The starting design is a nanobody set against a DUF4440 domain-containing protein from Pseudomonadota. Every structure and outcome we discuss is a computed prediction, and nothing here comes from an assay.

The target sequence: MSDVSFEAVTREIRRRSDNFASFFRAGDAAGLVADYYVDEPQMSAPDMPLLTSRAAITGLFEELMKGFSACDLTQHDVRVSGERAYELGIAIVTPKDASAPKVDCRYVIVWRKAADGWRVELDFFAFGKLI

The starting nanobody: EVQLQESGGGLVQAGGSLRLSCAASGRLLSLYAYGWFRQAPGKEREFVAEIIWLMSKTYYADSVKGRFTISRDNAKNTVYLQMNSLKPEDTAVYYCAAKKFWSKEYDYWGQGTQVTVSS

Predicted complex (target, then binder):
């Protein structure tokens, strides 16, 4: 992968992560999922049933948005191989209740290059700090 | 939108053990914290233990710490309270309760199960 190609992919991935955070702040779960995920995504976490559709993932974000005002993503590492990329990162979830502590999550996600840009096809997260 | 059903209560001698079960049903059960509360006759309902499902974090009242253990079974959507070294003062109706893990107050309650500890 050329340096220019890697830079273009990582720039687009960062833009999608910023859009994710903006949709979350707006309380727009459907918009979040439509912009961030592929048509047939999978999401998993320890002790949570596998979610296998945009509708299921939208339902999860709708519930989270009732209790949290923000979810901000920090990319720790990104690796690109052909039409796939994988990302190790940190999500910080901010409660609407200002007296409650922020929630640390770590994640691994797999991006896929679609016709209209990069989207997440596999999302695995766990509560706790990455480092 | 969470329903809770307790079981496992009964009569036990002081120093004995008992395990309570709380079967949960509903949507997005993983987003909940689950708690055990108890109420003795003529007393206020009091907190006993809590588990936050997705974080595997547990909390205990001082009066039961070291004697009681809260745990869960993911396959059965069931929360347990293992009660060891039981004392007569543990006699109460025990209630299972649930809340969203970010909420301060429990919104969903079971009907309760009686635990009686004889001396």
């Amino acid at each position: 992968m050329s340096d220019v190609s890697f830079e273009a992919v990582t720039r687009e991935i960062r833009r999608r992560s910023d859009n994710f955070a903006s949709f979350f702040r707006a309380g727009d779960a459907a918009g979040l999922v439509a912009d961030y995920y592929v048509d047939e995504p999978q999401m998993s976490a320890p002790d949570m049933p596998l979610l296998t559709s945009r509708a299921a993932i939208t339902g999860l974000f709708e519930e989270l948005m009732k209790g949290f005002s923000a979810c901000d993503l920090t990319q720790h590492d990104v690796r690109v191989s052909g039409e796939r990329a994988y990302e190790l990162g940190i999500a910080i979830v901010t409660p609407k209740d200002a007296s409650a502590p922020k929630v640390d999550c770590r994640y691994v996600i797999v991006w896929r290059k679609a016709a209209d840009g990069w989207r997440v096809e596999l999302d695995f997260f766990a509560f706790g700090k990455l480092i | 939108e969470v329903q809770l059903q307790e079981s496992g209560g009964g009569l036990v001698q002081a120093g004995g053990s008992l395990r309570l079960s709380c079967a949960a049903s509903g949507r997005l059960l993983s987003l909940y914290a689950y708690g055990w509360f108890r109420q003795a006759p003529g007393k206020e309902r009091e907190f006993v233990a809590e588990i936050i499902w997705l974080m595997s974090k547990t909390y205990y009242a001082d009066s039961v710490k070291g004697r009681f253990t809260i745990s869960r079974d993911n396959a059965k959507n069931t929360v347990y309270l293992q009660m060891n070294s039981l004392k007569p003062e543990d006699t109460a109706v025990y209630y299972c309760a649930a809340k969203k893990f970010w909420s301060k107050e429990y919104d969903y309650w079971g009907q309760g199960t009686q635990v009686t500890v004889s001396s």

Residues are numbered sequentially along each chain, not by an antibody scheme. In CDR1, the binder's L28 and L31 lie against a target helix carrying L60 and E63, while S30 meets a target loop at D47 and M48. That D47 also engages the binder's W53 and framework residues R72 and N74. From CDR2, L54 and M55 touch F127 on a target strand. In CDR3, F101 and W102 cover the target's F68, and K100 and K104 form salt bridges with its E63 and D97. Each trial makes replacements in the incumbent, the best design so far.

We begin with S30E/S56A/K100R. The binder's S30 hydrogen-bonds to the backbone of the target's D47 and touches M48, S56 grazes D47, and K100 pairs with E63. The variant ranks far lower, and the model cannot place it reliably. A glutamate beside the acidic D47 may be repelled, but the three replacements cannot be judged separately.

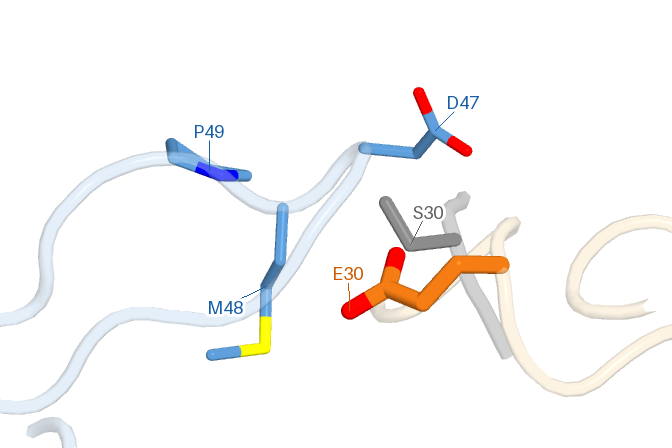
S30E with the target's D47, M48 and P49; in close-ups, the old side chain is gray, the new one orange and target residues blue. The close-ups each come from a single predicted structure, whose polar contacts are dashed; the discussion ignores those that don't recur across predictions.

Trial 2 is L54Y, in CDR2, where the leucine rests against the target's F127. This is predicted to diminish binding sharply, and no trustworthy arrangement of the complex emerges. A rigid ring tipped with a hydroxyl may fit poorly between the target's loop and strand.

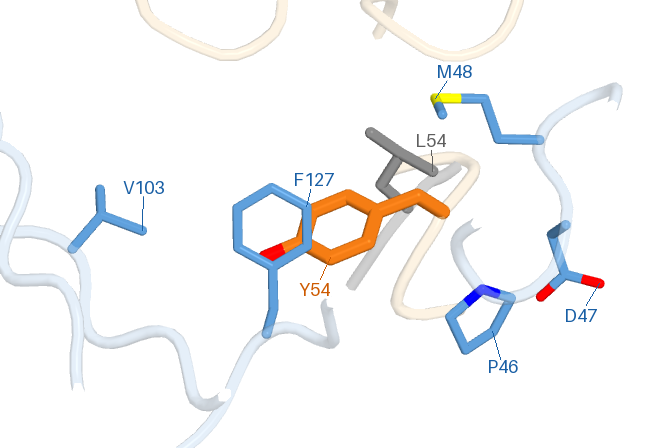
L54Y, laid onto the earlier design's pose, with the target's P46, D47, M48, V103 and F127.

Next comes W102M, in CDR3. The tryptophan spreads across the target's E63, L64, G67 and F68. The variant is far inferior by the score, and its position on the target is uncertain. Glycine leaves an open patch on a helix, which a broad, flat ring can probably cover much better than a slender methionine.

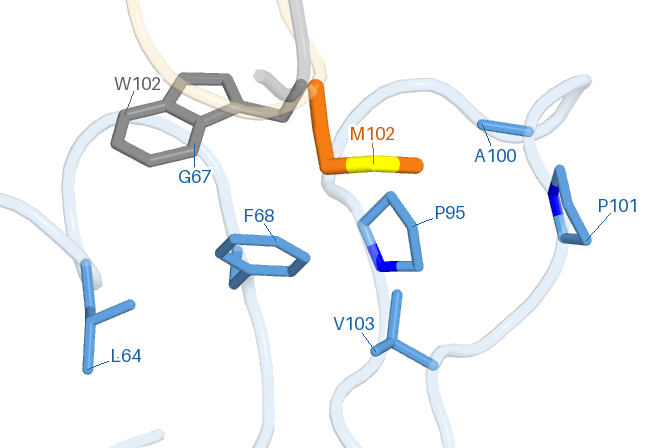
W102M with the target's L64, G67, F68, P95, A100, P101 and V103.

Trial 4 combines L28F/L54M/K104N. Beforehand, the binder's L28 touches the target's E63, L54 touches F127, and K104 forms its salt bridge with D97. The ranking stays about level, so the starting design remains the incumbent. F28 extends to G59 and L60, M54 adds M48 and F125, and N104 holds D97 by a hydrogen bond alone. Wider nonpolar contact may be offsetting the lost charge pair.

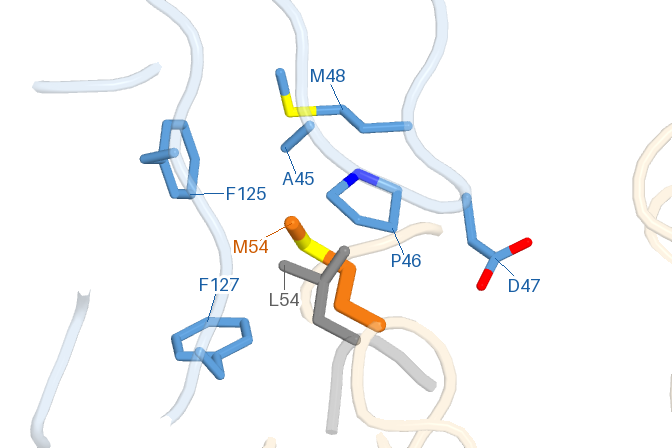
L54M with the target's A45, P46, D47, M48, F125 and F127.

Now we take L54M alone, again replacing the leucine that leans on the target's F127. This design is expected to be a stronger binder, and it becomes the incumbent. The methionine keeps F127 and reaches M48 and F125. Unbranched and flexible, it can plausibly thread into a hydrophobic recess that suits neither leucine nor tyrosine as well. The other two replacements in trial 4, taken together, apparently cancelled this benefit.

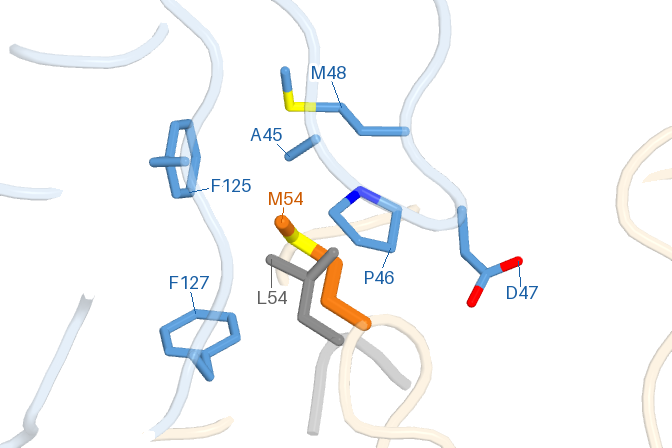
L54M on its own, with the target's A45, P46, D47, M48, F125 and F127.

Trial 6 brings L28F/K100Y/S103D. In the incumbent, L28 lies against the target's L60 and E63, K100 has its salt bridge with E63, and S103 makes no lasting contact. The combination ranks higher, and all three replacements are carried forward. F28 adds G59 to its contacts, Y100 hydrogen-bonds to E63, and D103 stays clear of the target. Better coverage of the helix is a possible reason, although this trial cannot divide the credit.

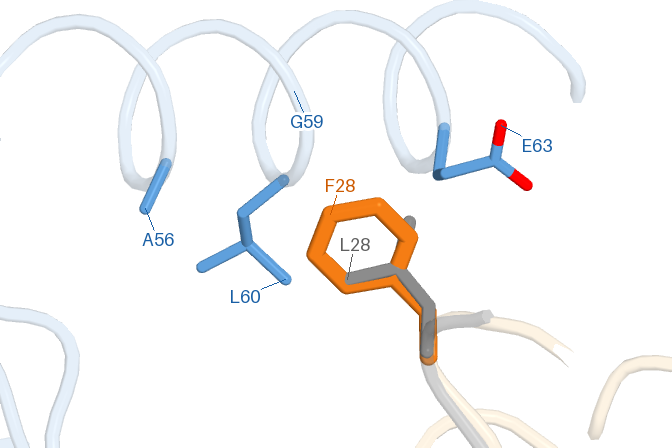
L28F with the target's A56, G59, L60 and E63.

In trial 7, F28L restores the CDR1 leucine in place of the ring that covers the target's G59, L60 and E63. Predicted binding drops steeply. The leucine retains only E63, and elsewhere the binder's M54 loses touch with the target's M48. Since this replacement stands alone, we can infer that the phenylalanine matters in this design, perhaps by lying flat over the glycine and steadying the whole pose. We keep F28.

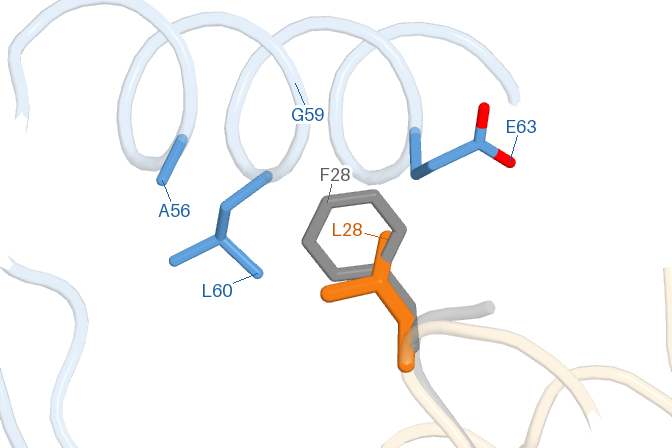
F28L with the target's A56, G59, L60 and E63.

Staying in CDR1, we try S30Y. The serine touches the target's M48 and hydrogen-bonds to the backbone of D47. The result is superior by the score and takes over as the incumbent. Y30 lies against M48 and P49, while the hydrogen bond disappears and the binder's F28 slips off the target's L60. An aromatic face against methionine and proline seems to be worth more than the small polar contact it displaces.

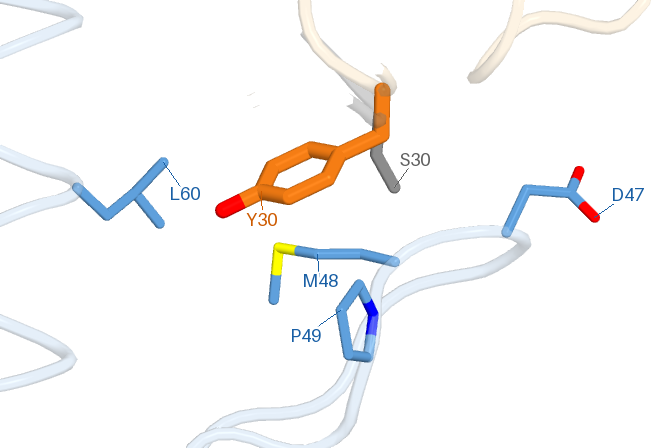
S30Y with the target's D47, M48, P49 and L60.

Trial 9, F28Y, adds a hydroxyl to the ring that now sits on the target's G59 and E63. Predicted binding is essentially unchanged, and F28 stays. The tyrosine touches the same residues, which suggests that the ring does the work and the hydroxyl is merely tolerated.

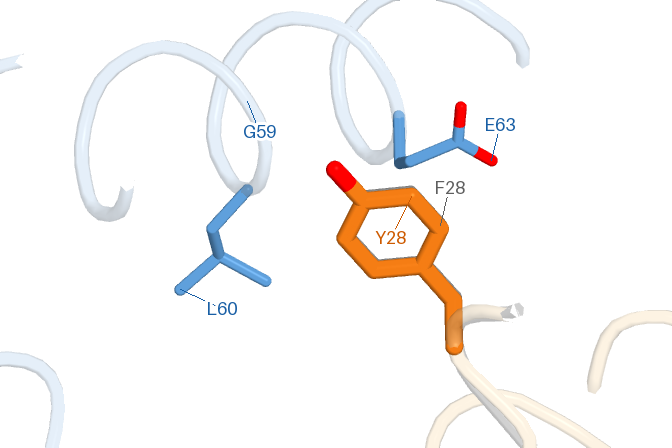
F28Y with the target's G59, L60 and E63.

Back in CDR3, Y100W replaces the tyrosine that hydrogen-bonds to the target's E63. This variant ranks lower. The tryptophan only brushes E63, and the binder's L31 loses its contact with that glutamate too. Lysine and tyrosine can each bring a polar tip to the carboxylate, whereas the bulkier indole seems unable to line up its own donor.

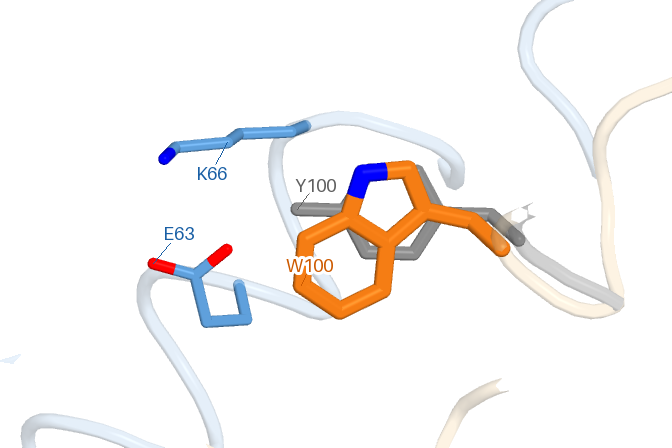
Y100W with the target's E63 and K66.

Trial 11 touches all three CDRs with F28N/S56P/F101H. In the incumbent, F28 covers the target's G59 and E63, S56 hydrogen-bonds to D47, and F101 contacts both F68 and F127. We get what is expected to be a much weaker binder, with no dependable binding geometry. Two hydrophobic rings become more polar side chains, and proline removes a hydrogen-bond donor while constraining the loop. Any of these could be responsible.

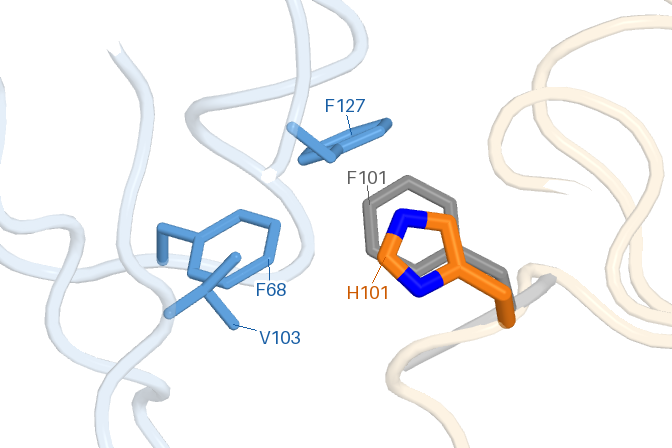
F101H with the target's F68, V103 and F127.

Then comes L31E, at the CDR1 leucine nestled against the target's L60 and E63. By the score it is greatly inferior, and the prediction fails to settle on a convincing complex. The likely cost is twofold: hydrophobic contact with L60 is given up, and a negative charge arrives beside E63.

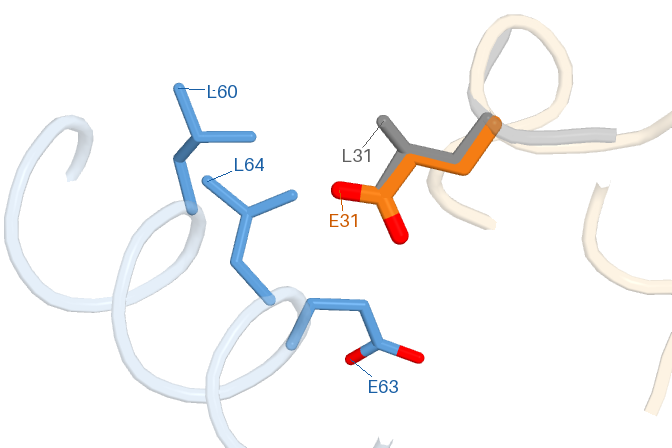
L31E, laid onto the earlier design's pose, with the target's L60, E63 and L64.

Trial 13 is Y30W/M55V/K104P. The binder's Y30 rests on the target's M48 and P49, M55 meets F127, and K104 has a salt bridge to D97 and a hydrogen bond to S99. Together, the replacements are predicted to diminish binding greatly. W30 spreads over D47, M48, L60 and F125, but V55 and P104 both lose hold of the target. Other binder residues shift as well: F28 regains L60, L31 trades L60 and E63 for L64, and M54 leaves M48. The large ring may displace its neighbours, or the losses at 55 and 104 may dominate.

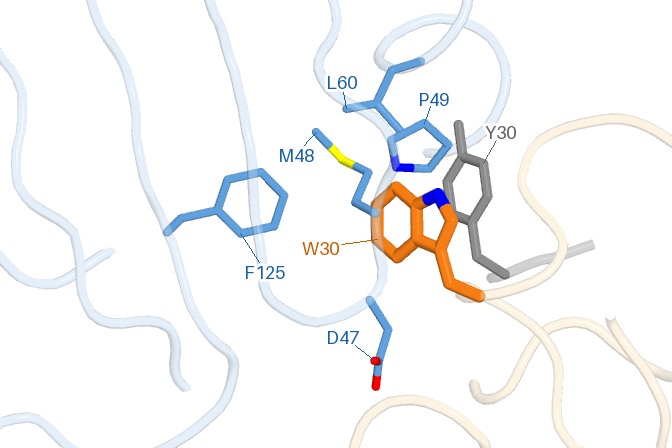
Y30W with the target's D47, M48, P49, L60 and F125.

With Y30M/Y100D/F101L, we remove the aromatic side chains that meet the target at M48 and P49, at E63, and at F68 and F127, respectively. The design falls far down the ranking, and its placement is too uncertain for us to read contacts. Aspartate would face the like-charged E63, and the other two replacements offer less flat surface, so several causes are plausible.

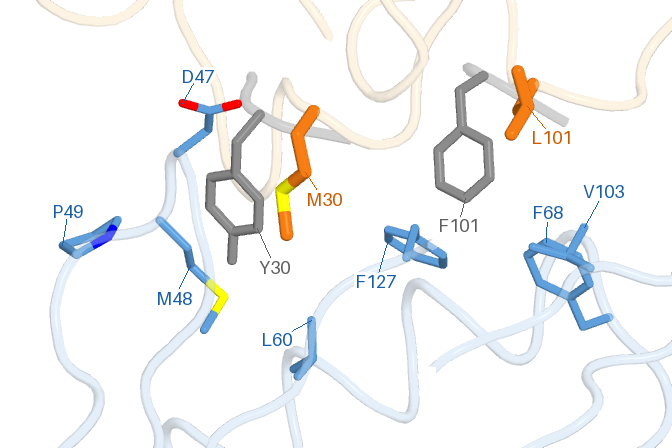
Y30M and F101L with the target's D47, M48, P49, L60, F68, V103 and F127.

Trial 15 makes F28R/M55L/Y100P, where F28 touches the target's G59 and E63, M55 touches F127, and Y100 donates its hydrogen bond to E63. A far weaker binder is expected. R28 and L55 keep the partners of the residues they replace, but P100 no longer engages the target. The missing hydrogen bond and a proline in CDR3 are suspects, though arginine may also be a poor substitute for the ring at 28.

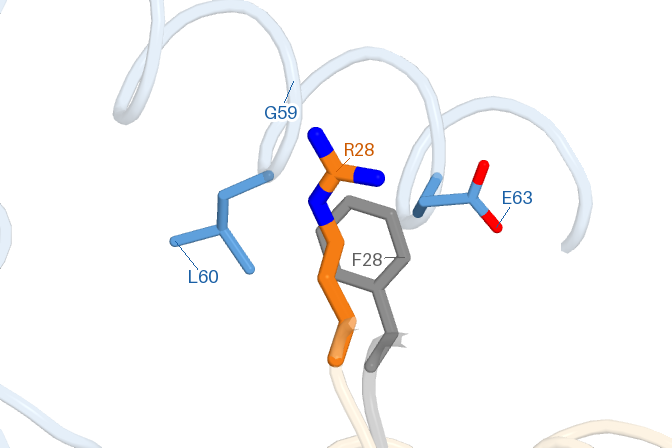
F28R with the target's G59, L60 and E63.

Y30F takes the hydroxyl off the CDR1 tyrosine lying against the target's M48 and P49. The two designs score about alike, and the incumbent keeps Y30. F30 holds the same partners and adds L60, which the binder's F28 also regains. Those extra contacts bring no clear benefit, and the ring on M48 and P49 appears to be what counts.

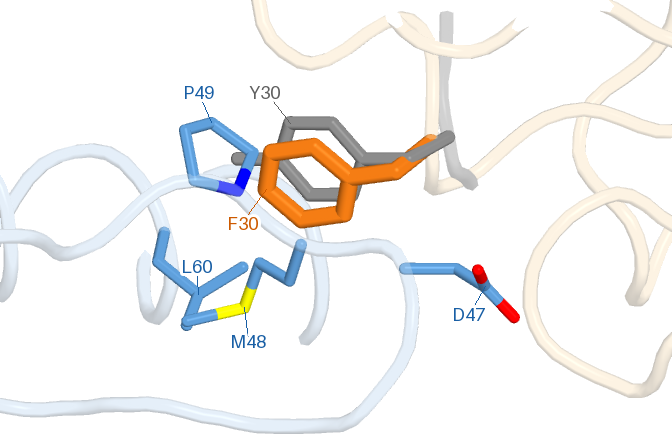
Y30F with the target's D47, M48, P49 and L60.

Trial 17 is M54F, at the CDR2 methionine that reaches the target's M48, F125 and F127. The variant is inferior by the score. Phenylalanine keeps only F127, although the binder's F28 again picks up L60. Read alongside leucine and tyrosine, this suggests that the recess rewards a flexible, narrow side chain over sheer hydrophobic bulk.

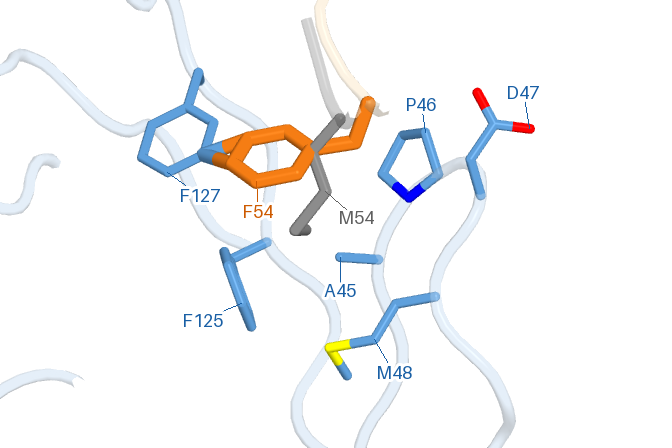
M54F with the target's A45, P46, D47, M48, F125 and F127.

The best design overall is therefore the one from trial 8, carrying L28F/S30Y/L54M/K100Y/S103D. It ranks far higher than the start, and its interface is predicted with confidence.

Its sequence: EVQLQESGGGLVQAGGSLRLSCAASGRFLYLYAYGWFRQAPGKEREFVAEIIWMMSKTYYADSVKGRFTISRDNAKNTVYLQMNSLKPEDTAVYYCAAKYFWDKEYDYWGQGTQVTVSS

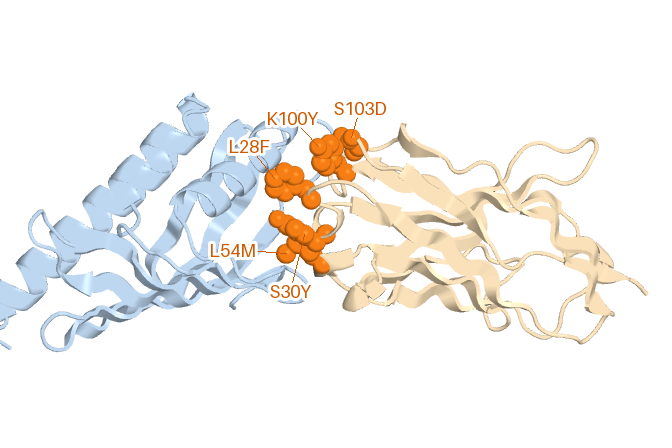
The whole final complex, with the target pale blue, the binder pale orange and side chains that differ from the start as orange spheres.

So what does this target want from a binder? The predictions favor hydrophobic side chains shaped to each patch. They favor phenylalanine or tyrosine at binder position 28, over the helix at G59, and at position 30, against the loop's M48 and P49. They favor leucine at 31 beside the target's L60, methionine at 54 reaching toward F125, and the broad W102 across L64, G67 and F68. The binder's M55 and F101 complete the cover of the target's F127, though neither was changed alone.

Around that surface, the favored design answers the target's acidic residues with hydrogen-bond donors and positive charges: Y100 for E63, K104 for D97, and S56, R72 and N74 for D47, with W53 alongside. The predictions argue against rings at 54, a return to leucine at 28, tryptophan at 100, methionine at 102 and an acid at 31. Acids at 30 or 100 and prolines at 56, 100 or 104 also look risky, but that evidence comes only from combined replacements.